Biochemist: The target is an AsnC-type helix-turn-helix protein from Alphaproteobacteria. Its sequence is MGDLDRIDQRILSELEANGRLSIVELATRVNLTNTPCSERVKRLERSGYISGYRAVLDKAKMGLGHLTIVQVSLAATAGDNSLDTFNRAVKDIPEVEGCLMVAGSFDYLLTVRTRDMRHFRAVLGDQINKLPGIHQTNSFAVMEAVV

The starting binder is STPAERTFARQAAEVRQVIEELRGNPEANSIAIFLFEEHQKVVTNPGLSAAEKEEKALRLVQQLRYLRKEALQ

Backbone model:
Amino acid sequence: MGDLDRIDQRILSELEANGRLSIVELATRVNLTNTPCSERVKRLERSGYISGYRAVLDKAKMGLGHLTIVQVSLAATAGDNSLDTFNRAVKDIPEVEGCLMVAGSFDYLLTVRTRDMRHFRAVLGDQINKLPGIHQTNSFAVMEAVV
Amino acid sequence: STPAERTFARQAAEVRQVIEELRGNPEANSIAIFLFEEHQKVVTNPGLSAAEKEEKALRLVQQLRYLRKEALQ
């Protein structure tokens, strides 16, 4: 695997901003003809620099407009594999849209996507608080996604 | 020294050892250094009870051990 050259980096930047650019349009933006541009995109895909394409969804229009941040601390005495055990269990909660293991005063930040506060409280009580090793959770309702 | 102080010293030594082990991995090394700083803040915080210090310090050590395991894979 070779290093990315400047044209590769520009292709990645353009596609990150708009993954639906045609090869013709992308080639124009990076000052290539279509064939060499297409070959570079294919190489970036095969090499894994481009790991996928996906739609970005408006969750509020889908009726899932409630977002909550949950800080999770596991019991410090929960055993040698408590982090691994939690990591496996949290993947089974579909309302957990994201889960970041962090270094610091708590162990995880969850992003939890639900229809409303009542739905969130059910997910918190019935599923999140039952995750293995839980010592404490602190929830923060998102008032506005500024960026 | 007290038993808690000896425990915290062993923990600090463990964190320092991992920092050295991770010198070849700059991202993981930076996180291990951050964990060392957080551990020091906890064990020297006069606003925490002995039980709070022990719990919070051990949590940081468990995070360090996970970091080490993942970085050395």

Where do they meet?

Structural biologist: Mainly the binder's third helix lies against the target's loops around A76 and G104, the helix carrying L83 and D84, and strand residues including M101 and D107. All structures and binding outcomes here are computed predictions, not measurements. Each step is compared with the reference, the best design so far.

Biochemist: First, R59L/Q63H. Binder R59 hydrogen-bonds to the target's L74 backbone and salt-bridges to D107. Binder Q63 bonds to D107 and the G104 and F106 backbone. Up, down or flat?

Structural biologist: Down, as predicted. L59 rests against target L74, A76 and D107, while H63 bonds to D107 and the V102 backbone. Losing the salt bridge and the original backbone bonds may outweigh that.

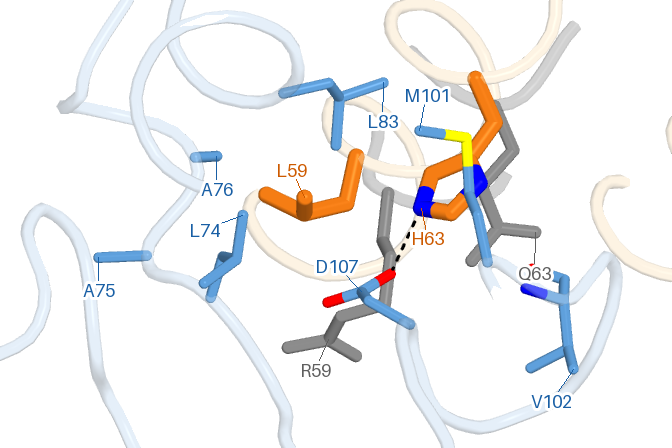
R59L/Q63H beside target L74, V102 and D107, with old side chains gray, new ones orange and target residues blue. In every panel, a dashed line is a polar contact in that particular model; the text follows the consensus of the predictions, so the two can differ.

Biochemist: Q62L/Q63M/Y66D changes Q63 along with Q62, which bonds to the target's A76 backbone, and Y66, which touches target L83 and M101 and bonds to N87. Your best estimate?

Structural biologist: Binding weakens sharply, by this estimate, with no reliable placement of the binder. Removing both amides and the ring may strip away too much.

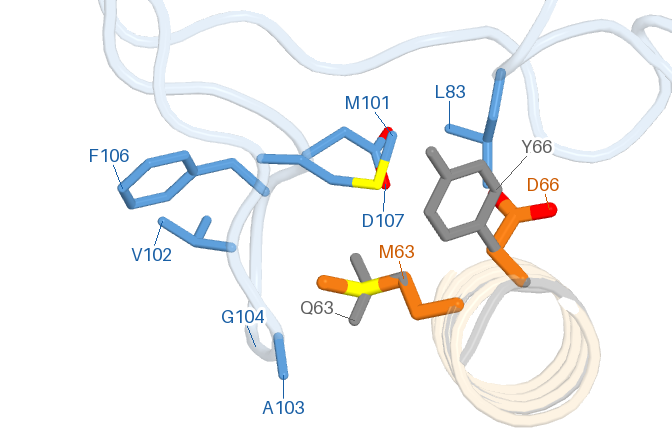
Q63M and Y66D laid onto the earlier pose, near target L83, M101 and D107.

Biochemist: What about Q63K alone, at that contact with the target's G104 loop and D107? Worth it?

Structural biologist: Not for binding; little change is expected. Lysine bonds to the target's V102, G104 and F106 backbone and salt-bridges to D107, so it seems a fair substitute.

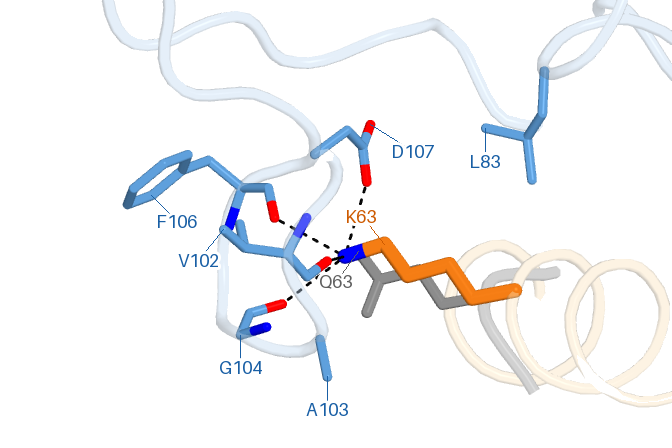
Q63K near target V102, G104, F106 and D107.

Biochemist: L58A shortens a leucine lying against target A76. Which way does binding go?

Structural biologist: Flat, in the prediction. Alanine only grazes A76, while binder Q62 gains bonds to target G79 and S82. The leucine looks dispensable, though the reference keeps it.

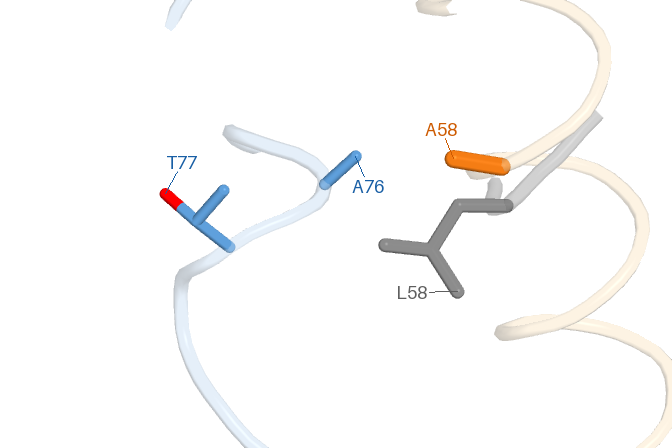
L58A beside target A76 and T77.

Biochemist: Next is E55I/R59W/K69F. E55 brushes target A76 and H135, R59 pairs with target D107, and K69 with target D84. Does that strengthen, weaken or preserve binding?

Structural biologist: Weakens it greatly, by this estimate, and no dependable binding mode emerges. Aromatic rings cannot replace those salt bridges, which may be why.

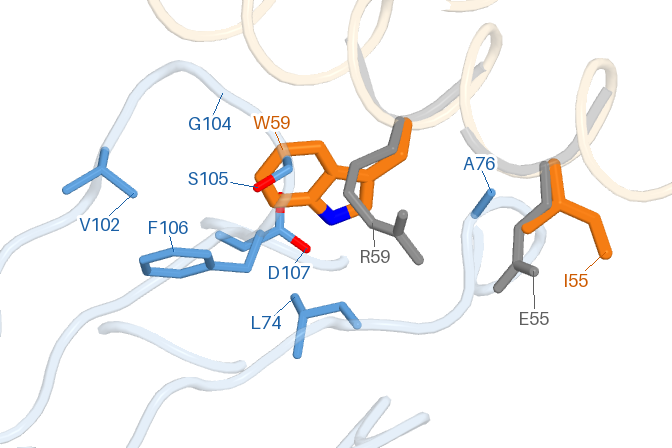
E55I and R59W laid onto the earlier pose, near target L74, A76 and D107.

Biochemist: Is K69R worthwhile, given the lysine's salt bridge to target D84?

Structural biologist: No real change in binding is expected. Arginine makes the same bridge, so either positive side chain seems to serve.

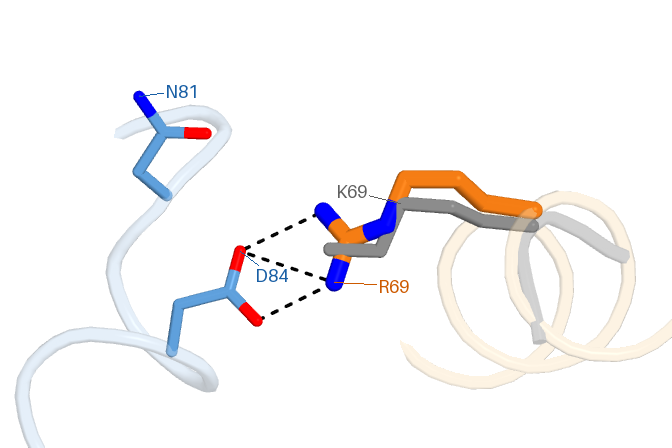
K69R beside target N81 and D84.

Biochemist: Q62M/Y66E replaces the glutamine on target A76 and the tyrosine on target L83 and M101. Up, down or flat?

Structural biologist: Far down, with the binder's predicted position uncertain. Glutamate would put negative charge near target D84 and remove the ring, though Q62M could contribute too.

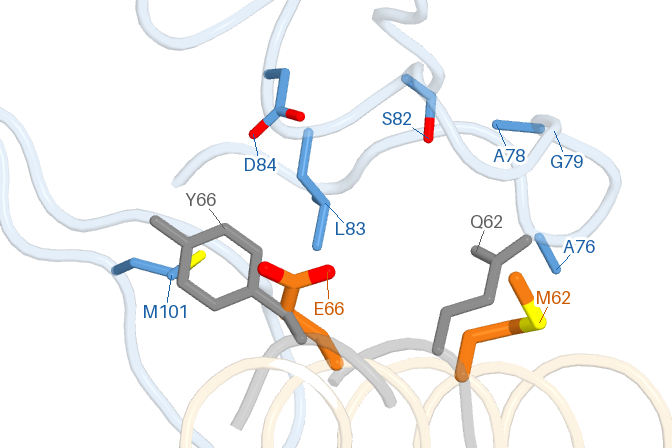
Q62M/Y66E near target A76, L83, D84 and M101.

Biochemist: Could you estimate F34Y/R59Y? F34, on the binder's second helix, touches target A103, and R59 holds target L74 and D107.

Structural biologist: Binding is estimated to weaken greatly, again without a trustworthy pose. Losing arginine's charge and reach is a plausible cause, but the added hydroxyl at 34 is untested alone.

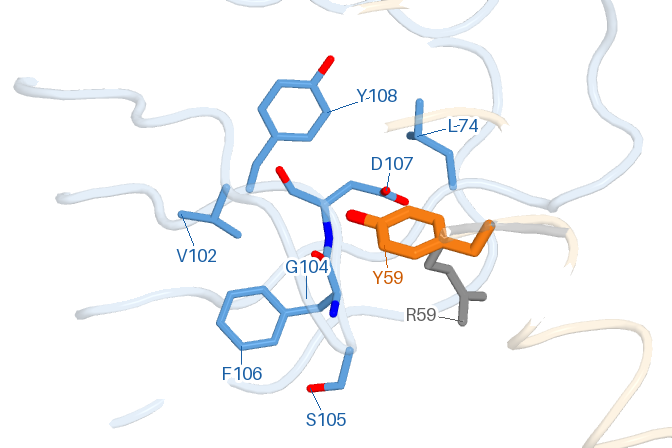
R59Y laid onto the earlier pose, near target L74, F106 and D107.

Biochemist: I'm thinking about E27I/K56D, on the second and third helices. Neither residue has a steady target contact. Worth it?

Structural biologist: Probably, yes. A gain in binding is predicted, and this becomes the reference. Neither new residue makes a steady contact either, so the contacts don't explain it.

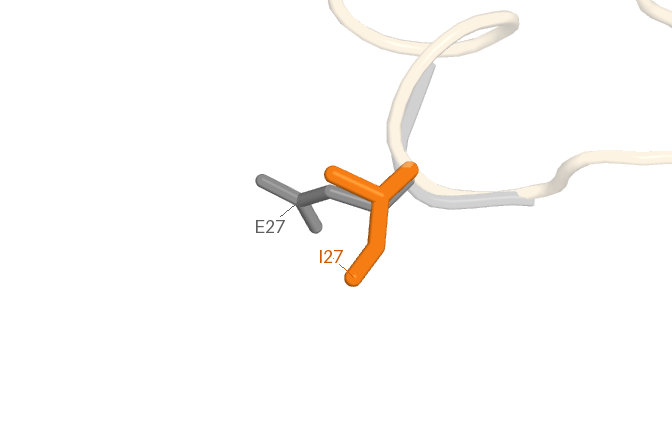
E27I, with no target residue close enough to draw.

Biochemist: In this reference, Q62 only skims target A76, G79 and L83. Binding after Q62R?

Structural biologist: Up, by prediction, so R62 is carried forward. It bonds to target S82 and the L74 and A75 backbone, lies against D80 and L83, and salt-bridges to D107. A long, positive side chain probably suits this acidic site because it reaches partners that glutamine misses.

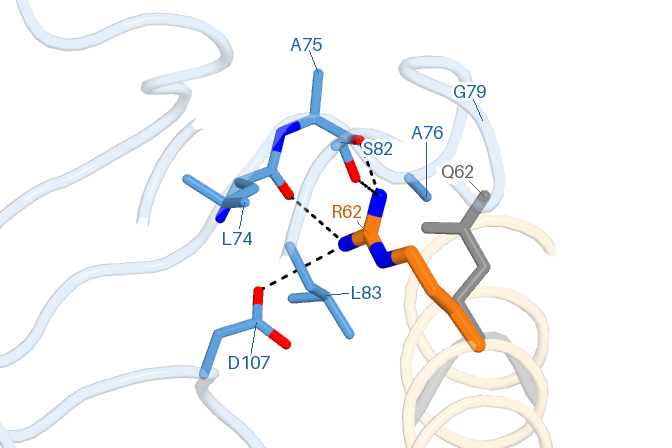
Q62R among target L74, A75, S82, L83 and D107.

Biochemist: Now E55D/L58M/Y66D. E55 and L58 touch target A76, E55 also bonds to target H135, and Y66 covers target L83 and M101. Your estimate?

Structural biologist: Much weaker predicted binding. D55 loses H135, M58 hardly reaches A76, and binder R62 loses target D80 and S82. D66 gives up M101 and sits near the like-charged D84. I suspect that most, since every variant with an acid at 66 fares badly, although none isolates it.

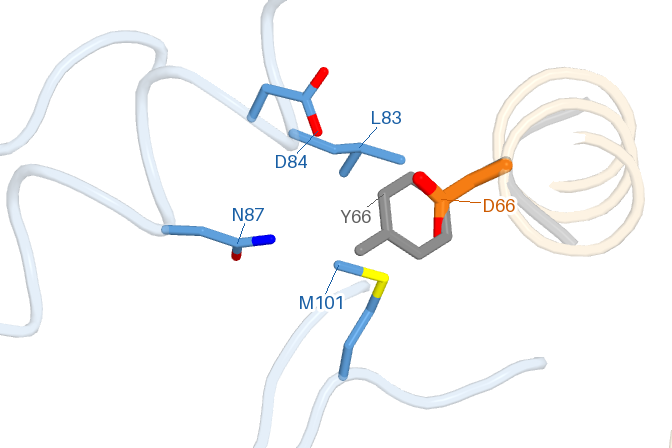
Y66D near target L83, D84, N87 and M101.

Biochemist: Would V15I/Q63K/K69R pay off? V15, in the first helix, has no steady target contact. Q63 holds the target's G104 loop and D107, and K69 pairs with target D84.

Structural biologist: Probably; binding is predicted to improve, making this the reference. I15 stays clear of the target and R69 keeps its bridge. K63 touches target M101, bonds to the loop backbone and salt-bridges to D107, while binder R59 shifts from D107 toward S73 and A76. Q63K and K69R were each neutral on the starting design, so I can't credit any one mutation.

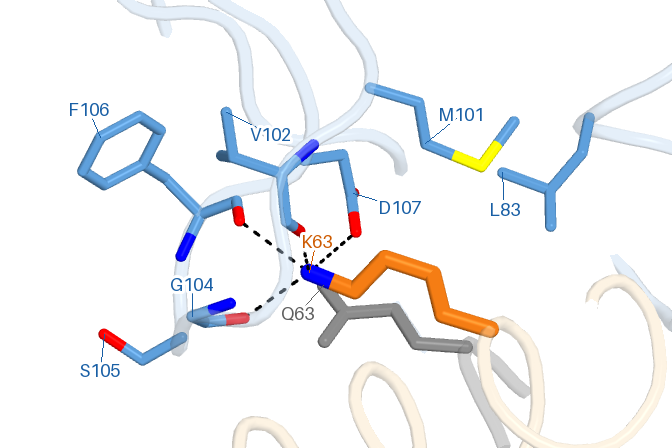
Q63K near target M101, V102, G104, F106 and D107.

Biochemist: E55 now just rests against target A76. Up, down or flat for E55D alone?

Structural biologist: Predicted flat, so E55 stays. Aspartate keeps the A76 contact, suggesting the extra length matters little here.

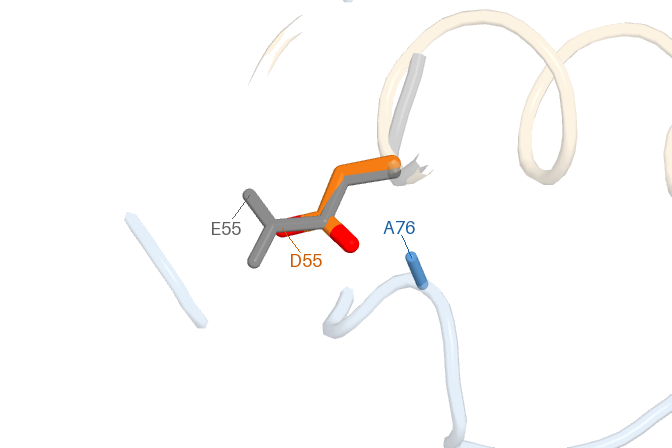
E55D beside target A76.

Biochemist: R62T replaces the arginine that engages target A75, D80, S82, L83 and D107. What do you estimate?

Structural biologist: A large loss of predicted binding. Threonine retains only L83, and binder D56, R59 and L60 also lose contacts. It is presumably too short for the polar partners, and it has no charge to offer D107.

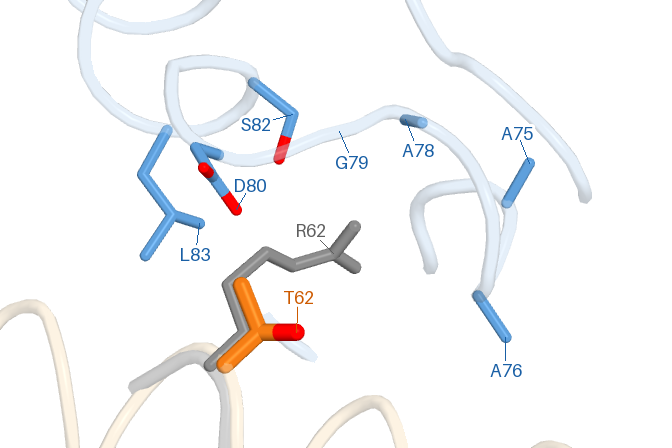
R62T near target A75, D80, S82 and L83.

Biochemist: Is F34R/R59T/R69A worth it? F34 touches target A103, R59 contacts target S73, L74 and A76, and R69 pairs with target D84.

Structural biologist: Probably not; binding is predicted to fall steeply. R34 and T59 make only glancing contacts, and A69 loses the salt bridge. Several supports go together, so their shares are unclear.

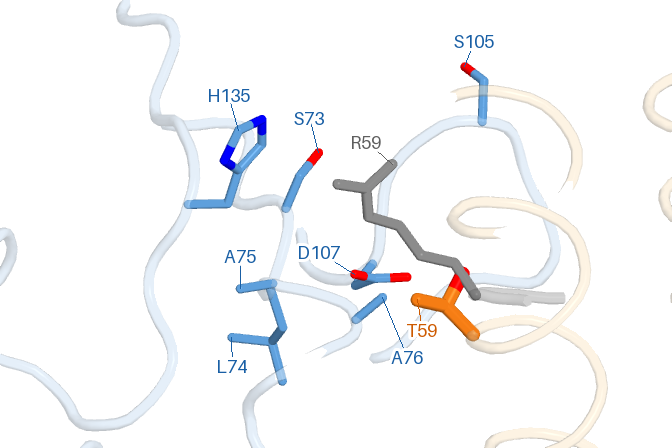
R59T near target S73, L74, A76 and D107.

Biochemist: And E38K/R65T? E38, on the second helix, grazes target A103, and R65 salt-bridges to target D80. Which direction?

Structural biologist: Well down, in the prediction. K38 merely brushes target G104, and T65 has no steady contact. Losing the D80 bridge is a likely cause, but the charge reversal at 38 may matter too.

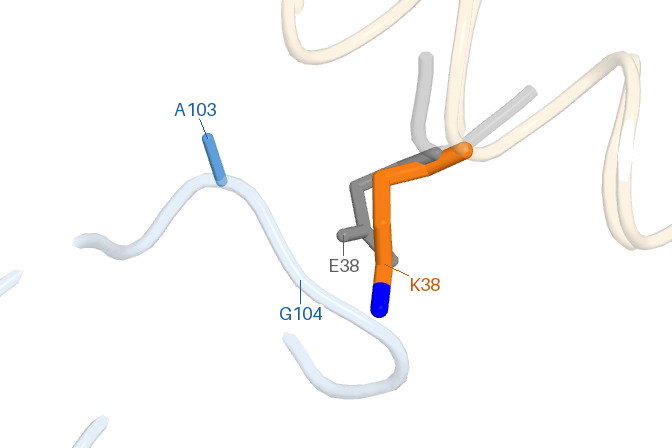
E38K beside target A103 and G104.

Biochemist: Which design comes out best overall?

Structural biologist: The one carrying V15I/E27I/K56D/Q62R/Q63K/K69R, with a confidently modelled interface and far better predicted binding than the start. Its sequence is STPAERTFARQAAEIRQVIEELRGNPIANSIAIFLFEEHQKVVTNPGLSAAEKEEDALRLVRKLRYLRREALQ

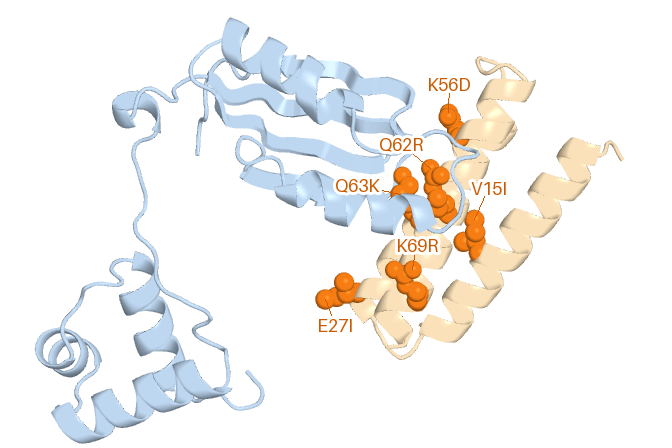
The final complex, with the target pale blue, the binder pale orange and side chains that differ from the start as orange spheres.

Biochemist: So what does this target want from a binder?

Structural biologist: The predictions favor a helix presenting long, positive side chains to the target's aspartates and exposed backbone. Arginine at binder position 62 has the clearest support, reaching target D107, S82 and the A75 backbone. Position 63 takes lysine or glutamine to bond with the target's G104 loop and D107, and 69 takes lysine or arginine opposite D84.

They also favor keeping the binder's R59 by target L74, R65 by D80, Y66 over L83 and M101, and F34 against A103, though that evidence comes from combined mutations. Positions 55 and 58 each tolerate a shorter side chain. The changes to avoid, by these predictions, are shortening R62, putting an acid at 66, and trading away the positive side chains that face the target for short or hydrophobic ones.